The site on ATP synthase subunit delta posed a problem of mixed chemistry: a binder had to cover hydrophobic side chains on the target's helices while accommodating the polar and acidic groups around them.

The target sequence was: MTNRHSTPQARAEVYANVLFDSSNAADGVNGVVGARNELLEILDTLNSNVDARALIASNDTEFETKKKFISILCEGKGEVASTVFSNAVENGDFGILKVVLRLLEDKISENLKVCIVDVTSAVELDDHLRDLVKEKAKRELGLDAILNEKIDKNILGGVILSVNGKCIDASMITQLNRARDVLKAS

The starting design, a 65-residue minibinder, was: SKEKTMKKLEEIMEFLEEKMEQAEELLEEAEEDGDEEKMKAAEKLMKVIQEAASAAMFLYAKFQQ

Folding the sequences together gives this model.
Amino acid sequence: MTNRHSTPQARAEVYANVLFDSSNAADGVNGVVGARNELLEILDTLNSNVDARALIASNDTEFETKKKFISILCEGKGEVASTVFSNAVENGDFGILKVVLRLLEDKISENLKVCIVDVTSAVELDDHLRDLVKEKAKRELGLDAILNEKIDKNILGGVILSVNGKCIDASMITQLNRARDVLKAS
Amino acid sequence: SKEKTMKKLEEIMEFLEEKMEQAEELLEEAEEDGDEEKMKAAEKLMKVIQEAASAAMFLYAKFQQ
Repeated sequence: MTNRHSTPQARAEVYANVLFDSSNAADGVNGVVGARNELLEILDTLNSNVDARALIASNDTEFETKKKFISILCEGKGEVASTVFSNAVENGDFGILKVVLRLLEDKISENLKVCIVDVTSAVELDDHLRDLVKEKAKRELGLDAILNEKIDKNILGGVILSVNGKCIDASMITQLNRARDVLKAS
Repeated sequence: SKEKTMKKLEEIMEFLEEKMEQAEELLEEAEEDGDEEKMKAAEKLMKVIQEAASAAMFLYAKFQQ
């Protein structure tokens, strides 16, 4: 394994560079944003269940069993995200993948001038809210916002807005929450 | 591919059942031999398999929705 003797930070930078460079070469902005969203989805799945996370993270898990679960987690994901996830897990680097994700988000904003806003809602968002997010991001950060939208019928309150990384500050999150509250009250 | 993923998870559950049976046999052999180190190893293996089975059931429920 080529990074066995490097620091965790150095390995995280290598993984983030592979994600960015390979995905950008394959499909530009859409490729990189897609790979980021896919890796986040895998990590969210694992972080929602202690046994699943332990299975992937632990050296006690038999290699054959671990590979079967990696295959399931990568089902339907692109080649770049799948390969980086698989290699990181097999090299004992599962624990740094959150740092890898943050580094990738920084590379996206610095090089592609976009930021990603993660949105979870019970029902599909309307175009007004989508436009509000994009307008605020452009005005305050100079970045085009790309929304990563997920529907989860089980959430309370209808909409949860989550911003990962440095792209949107706390005041923007507060204003989006207020706008959503006004729309629900109407 | 949801159907393909669910079938893969069912196959993983069967695989883990077979692994549990093998681990139970190892425990029985270790108990008959009075080999405490092998007993501990077999019990640890059974716990790891149980945790994997729990993870498989979690994923099954998640992908079913």

All structures and outcomes here were computed, and none was confirmed by experiment.

Initially, the binder's first helix lay against target Glu64, Thr65, Lys68, Phe69 and Ile72. Its second helix also met target Phe69 and reached across to Thr45, Ser48, Asn49, Asp51 and Ala52. Binder lysines paired with target Asp60, Glu62 and Glu75.

After Lys44Val, the first candidate was predicted to hold the target far more loosely than the starting design did. Binder Lys44, on the second helix, had formed a salt bridge with target Asp60, which an uncharged valine cannot do. That loss was a plausible cause, although the candidate could not be placed reliably on the target. The edit was dropped.

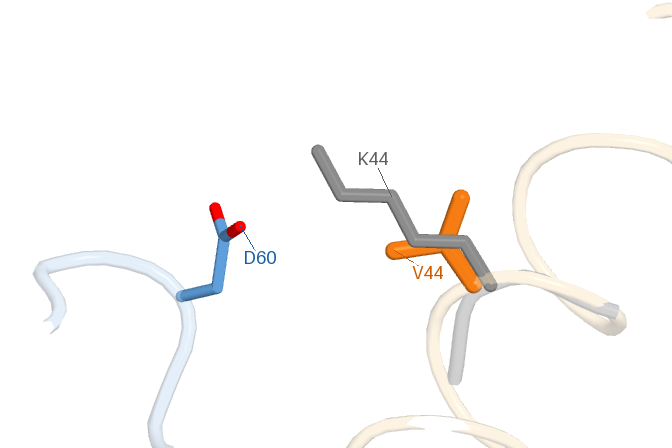
Lys44Val is laid onto the earlier pose beside target Asp60, with the old side chain gray, the new one orange and the target's residues blue. Here and below, any dashes link polar atoms that lie close in one sampled model; the text counts only contacts that most of the models share.

Following Phe58Trp, modelled binding was far weaker. Binder Phe58, late in the second helix, had rested against target Ser48 and Asn49. The larger indole may not have fitted in this setting, but no dependable arrangement of the complex emerged to show this. The starting design remained the best so far.

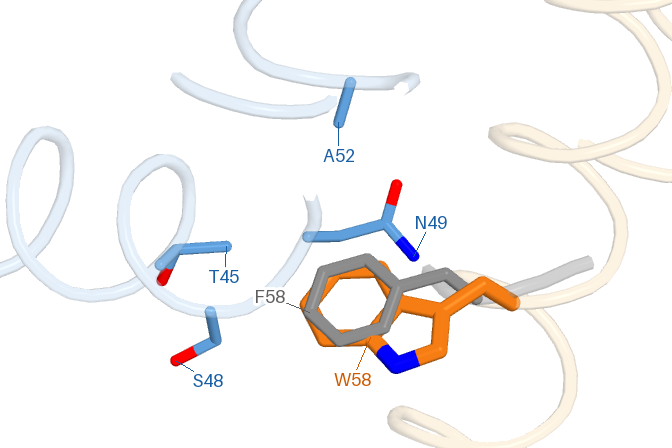
Phe58Trp is shown with target Thr45, Ser48, Asn49 and Ala52.

With Ala55Val + Phe58Trp, predicted binding went up. Binder Val55 kept alanine's contacts with target Asp51, Ala52 and Phe69 and also reached Leu55, while the tryptophan added target Thr45 to Ser48 and Asn49. Binder Ala52 now met target Phe69, binder Lys8 gained a hydrogen bond to target Ser71, and binder Ser54 let go of target Asp51. Since tryptophan alone had fared badly, valine made the difference in this pairing, perhaps by filling hydrophobic space and seating the helix so that the indole fitted. Both edits were carried forward.

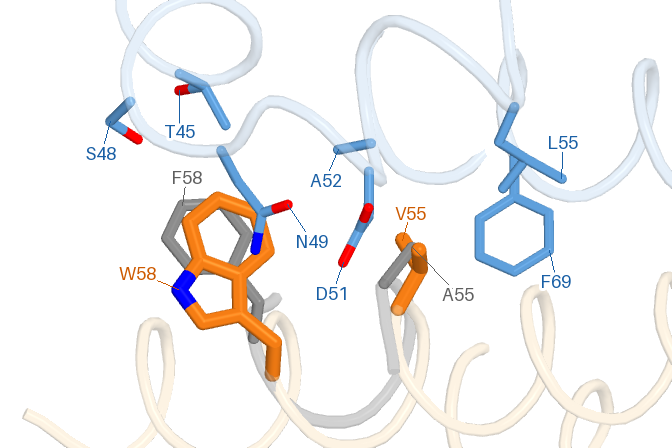
Ala55Val + Phe58Trp is shown with target Thr45, Ser48, Asn49, Asp51, Ala52, Leu55 and Phe69.

After Leu59Tyr + Lys62Thr, the computed hold was far looser than that of the best design so far. Binder Leu59 had lain against target Phe69, and binder Lys62 against target Thr45. A bulky, polar tyrosine or a shortened reach at position 62 could have been responsible, but the new complex was too uncertain to interpret. Neither edit was kept.

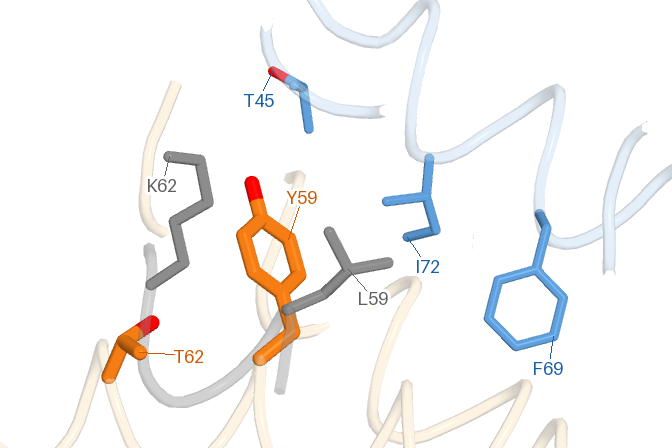
Leu59Tyr + Lys62Thr is laid onto the earlier pose beside target Thr45, Phe69 and Ile72.

Following Leu9Ile, the binder was expected to bind more strongly. Both side chains lay against target Ile72 from the first helix, so the contacts did not explain the gain. Branching closer to the backbone may simply have given a snugger hydrophobic fit. Ile9 was kept.

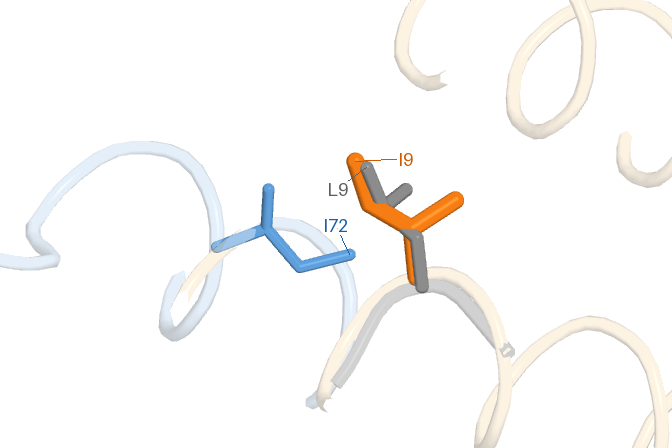
Leu9Ile is shown beside target Ile72.

With Lys8Arg, predicted binding went down. Arginine preserved the hydrogen bond to target Ser71 and the salt bridge to Glu75, but lost lysine's bond to the Ser71 backbone and its contact with Ile72. Those losses apparently outweighed a new contact between binder Thr5 and target Glu75, and lysine stayed.

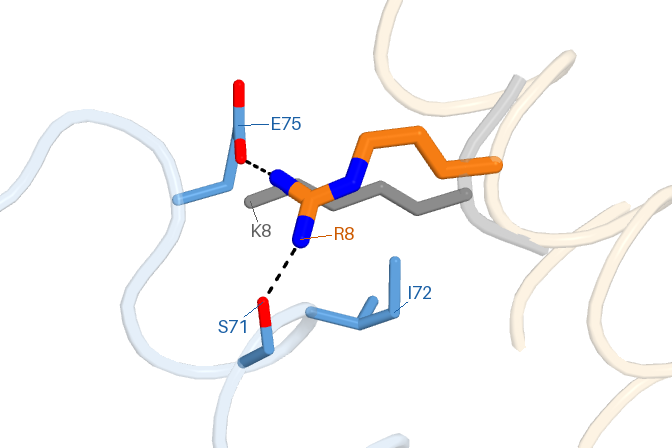
Lys8Arg is shown with target Ser71, Ile72 and Glu75.

After Lys4Arg + Glu51Arg, the modelled grip was tighter than that of the best design so far. Binder Arg4 kept lysine's contact with target Glu75 and added a salt bridge. Binder Glu51 had made no lasting contact, whereas Arg51 lay along target Asp51 and Leu55, and binder Lys44 settled against target Asp60. Replacing a negative charge with a positive one near an aspartate plausibly helped, though this candidate did not separate the edits. Both were carried forward.

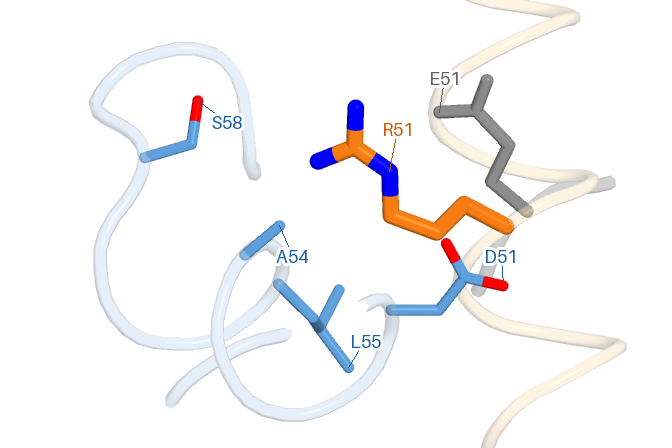
Glu51Arg is shown with target Asp51, Ala54, Leu55 and Ser58.

Following Glu18Gly, computed binding was about as strong as before. Neither residue at this first-helix position engaged the target consistently, so there was probably little to lose. The edit was not adopted.

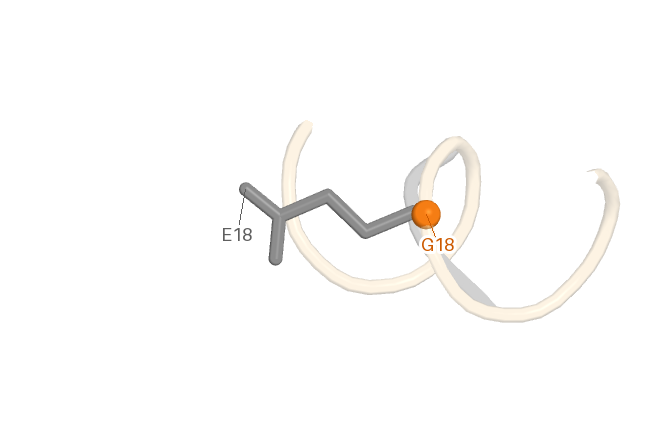
Glu18Gly is shown with no target residue close enough to be drawn.

With Ala56Val, predicted binding fell. Both side chains met target Phe69, but binder Ile9 came away from target Ile72. Binder Ser1, Ala52 and Leu59 gained contacts with target Glu75, Leu55 and Ile72, respectively, which suggested that the extra bulk had shifted the binder. Alanine stayed.

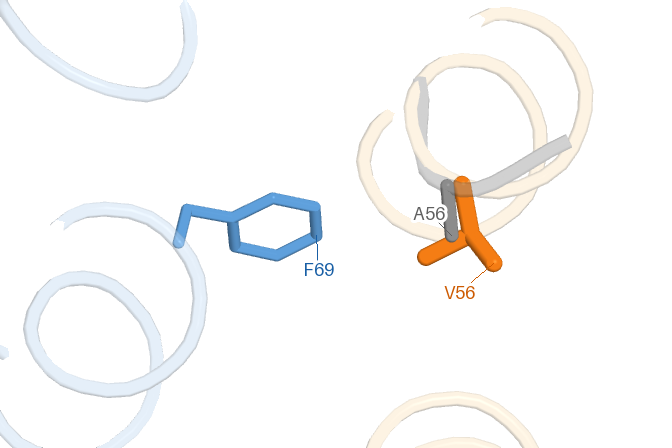
Ala56Val is shown beside target Phe69.

After Lys8Arg, now tried alongside Arg4 and Arg51, the binder was expected to hold on about as tightly as the best design so far. Both residues bonded to target Ser71 and Glu75. Arg8 also reached target Ile72, while binder Arg4 lost its packing against Glu75. Here lysine already lacked the contacts forfeited in the earlier attempt, which may explain why the swap cost nothing. It was not kept.

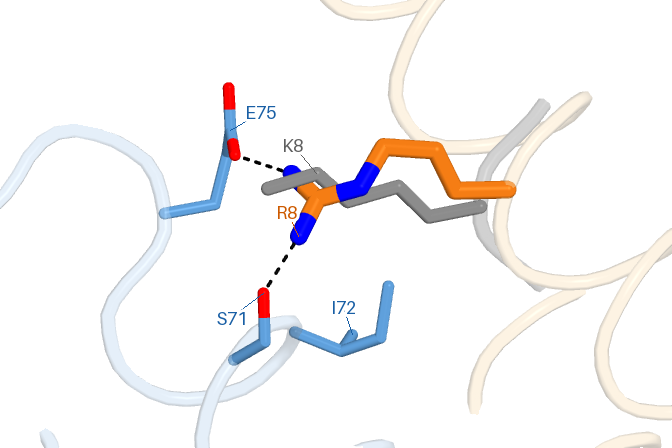
Lys8Arg is shown among target Ser71, Ile72 and Glu75.

Following Lys62Arg, modelled binding strength was essentially unchanged. Binder Lys62 only grazed target Thr45, and arginine merely brushed Thr45 and Ser48. New contacts from the binder's Ser1 backbone to target Glu75 and from binder Thr5 to target Ile72 brought no evident benefit, and lysine remained.

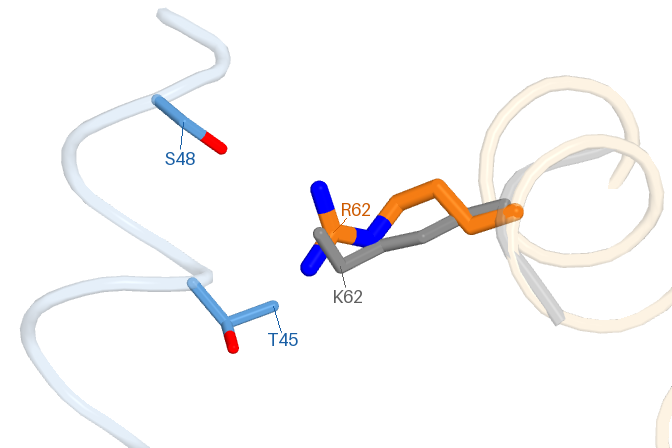
Lys62Arg is shown with target Thr45 and Ser48.

With Thr5Asn + Val55Tyr, predicted binding dropped sharply. Binder position 5 was marginal before and after. Tyr55 kept target Ala52 and Phe69 and reached Asn49, but gave up Asp51 and Leu55. Binder Arg4, Ile9 and Arg51 also lost packing, although binder Phe63 found target Ile72. An oversized ring in the middle of the interface seemed the likelier culprit, but neither edit was tested alone. Both were discarded.

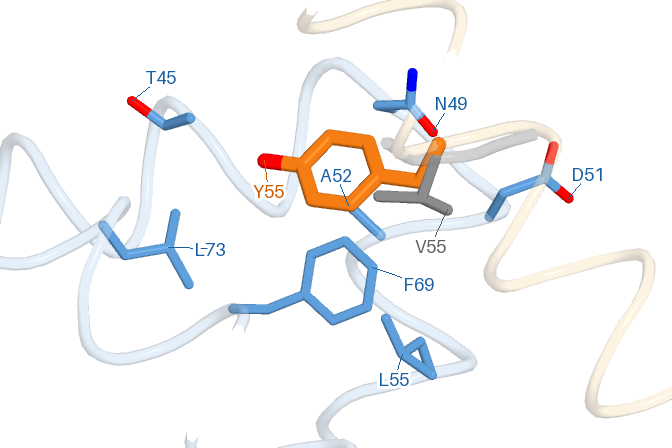
Val55Tyr is shown with target residues including Asn49, Asp51, Ala52, Leu55 and Phe69.

After Ala52Gly, the computed hold roughly matched that of the best design so far. Binder Ala52 had rested on target Phe69, while glycine only skimmed Leu55 and Phe69, and the binder's Ser1 backbone gained a hydrogen bond to target Glu75. The methyl group seemed to contribute little, but the edit was not adopted.

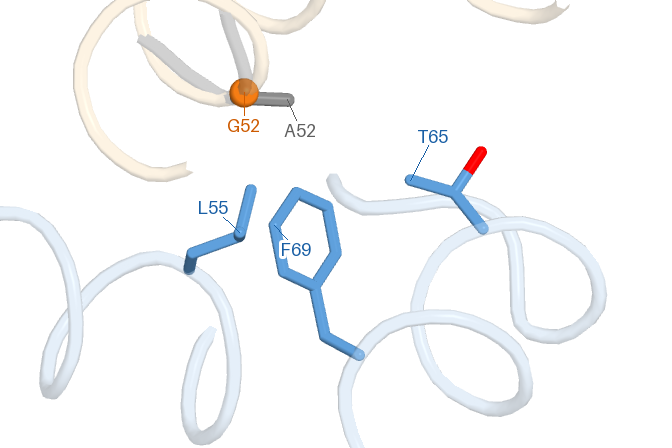
Ala52Gly is shown with target Leu55, Thr65 and Phe69.

Following Leu16Arg + Leu45Phe, the candidate was predicted to bind far more weakly. Binder Leu16 had lightly touched target Thr65 and Phe69, and binder Leu45 target Glu62; neither replacement kept a stable contact. Binder Phe15 also lost target Thr65, and binder Lys19 lost its salt bridge to Glu62. The leucines may have supported these neighbours in a way that added charge or bulk disturbed. Both leucines stayed.

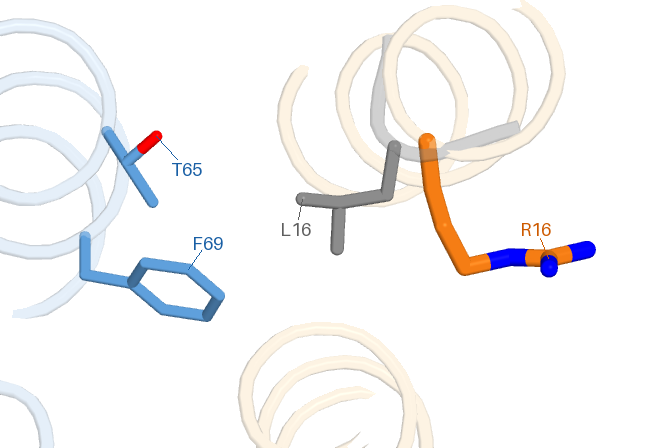
Leu16Arg is shown with target Thr65 and Phe69.

With Arg51Glu, modelled binding went down. Glutamate gave up arginine's contacts with target Asp51 and Leu55, and binder Ile12 and Lys44 lost packing against target Ile72 and Asp60, respectively. Because Arg4 remained, this reversal showed that Arg51 contributed in its own right, probably through both charge and packing. Arginine was retained.

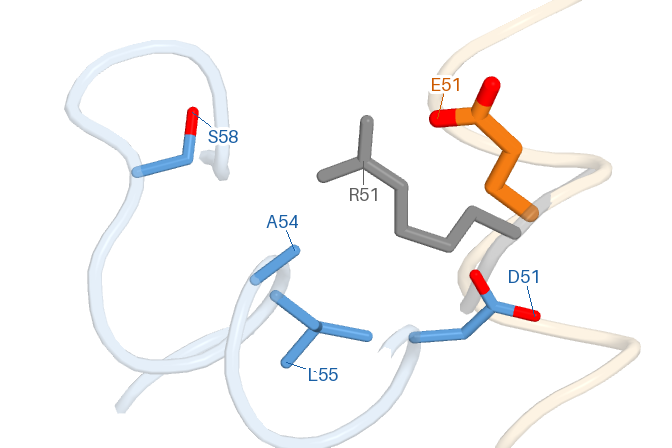
Arg51Glu is shown with target Asp51, Ala54, Leu55 and Ser58.

After Ile9Thr + Leu16Val, the expected grip was looser than that of the best design so far. The smaller, polar Thr9 scarcely reached target Ile72, and Val16 lost leucine's light touch on target Thr65 and Phe69. Thinner hydrophobic packing at either position could explain the decline, despite a new contact between binder Phe63 and target Ile72. Neither edit was kept.

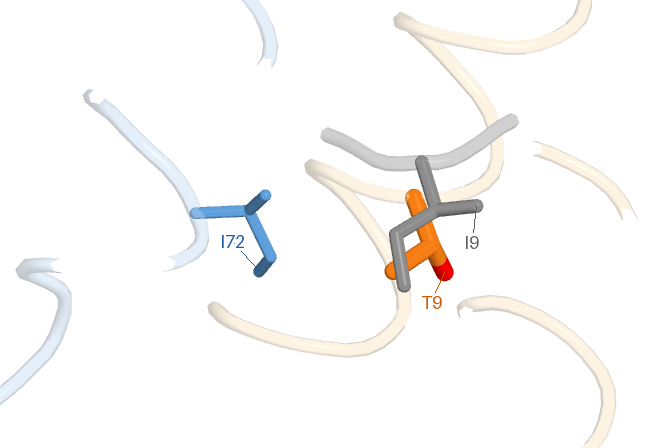
Ile9Thr is shown beside target Ile72.

Following Ile9Leu + Trp58Gln, predicted binding was far weaker. Leu9 still met target Ile72, but undid an earlier gain. Gln58 traded the indole's broad contact with target Thr45, Asn49 and Ala52 for a hydrogen bond to Asn49. Binder Arg51 lost target Leu55, while binder Ala52 gained it and binder Thr5 reached target Ile72. Losing the aromatic surface probably added to the cost of the reversal, and both edits were dropped.

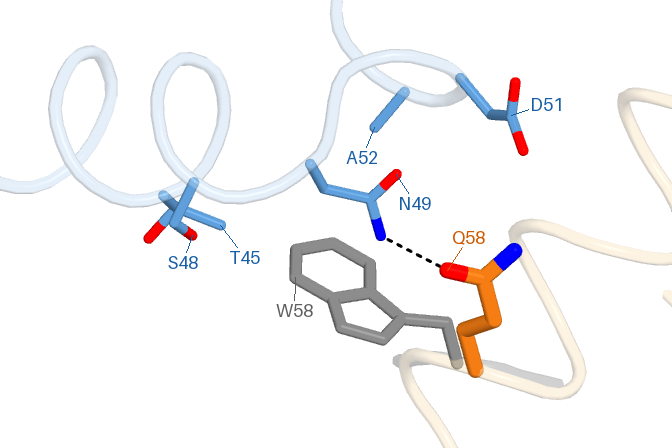
Trp58Gln is shown with target Thr45, Ser48, Asn49, Asp51 and Ala52.

The best design overall carried Lys4Arg + Leu9Ile + Glu51Arg + Ala55Val + Phe58Trp and was predicted to bind far better than the start, with a confidently modelled interface.

Its sequence was: SKERTMKKIEEIMEFLEEKMEQAEELLEEAEEDGDEEKMKAAEKLMKVIQRAASVAMWLYAKFQQ

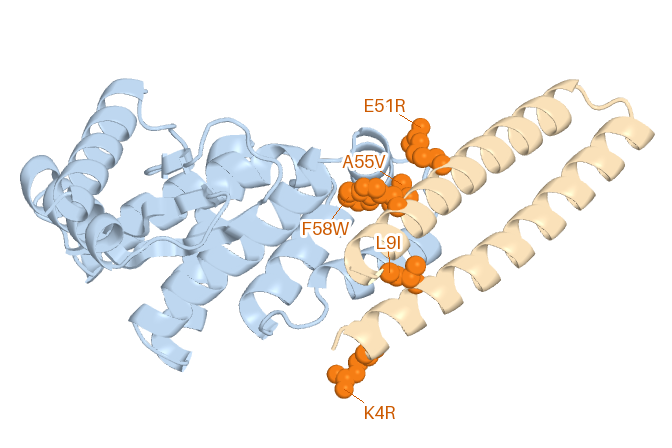
The whole final complex is shown with the target pale blue, the binder pale orange and the side chains that differ from the start as orange spheres.

The predictions favored closely fitted hydrophobic side chains over target Leu55, Phe69 and Ile72. On the binder, that meant isoleucine at 9, valine at 55 and a small alanine at 56, alongside the original Ile12, Phe15 and Leu59. Tryptophan at 58 covered target Thr45, Asn49 and Ala52, but was favored only in company with Val55. Around this core, the predictions favored positive side chains facing the target's acids: Arg4 and Lys8 at Glu75, Lys19 at Glu62, Lys44 at Asp60 and Arg51 at Asp51.

They disfavored removing the lysine at binder position 44, placing an acid at 51 or enlarging 56. Paired edits also cautioned, less specifically, against tyrosine at 55 or 59, threonine at 9, glutamine at 58 and replacing the leucines at 16 and 45. Glycine at 18 or 52 and arginine at 8 or 62 offered no predicted gain.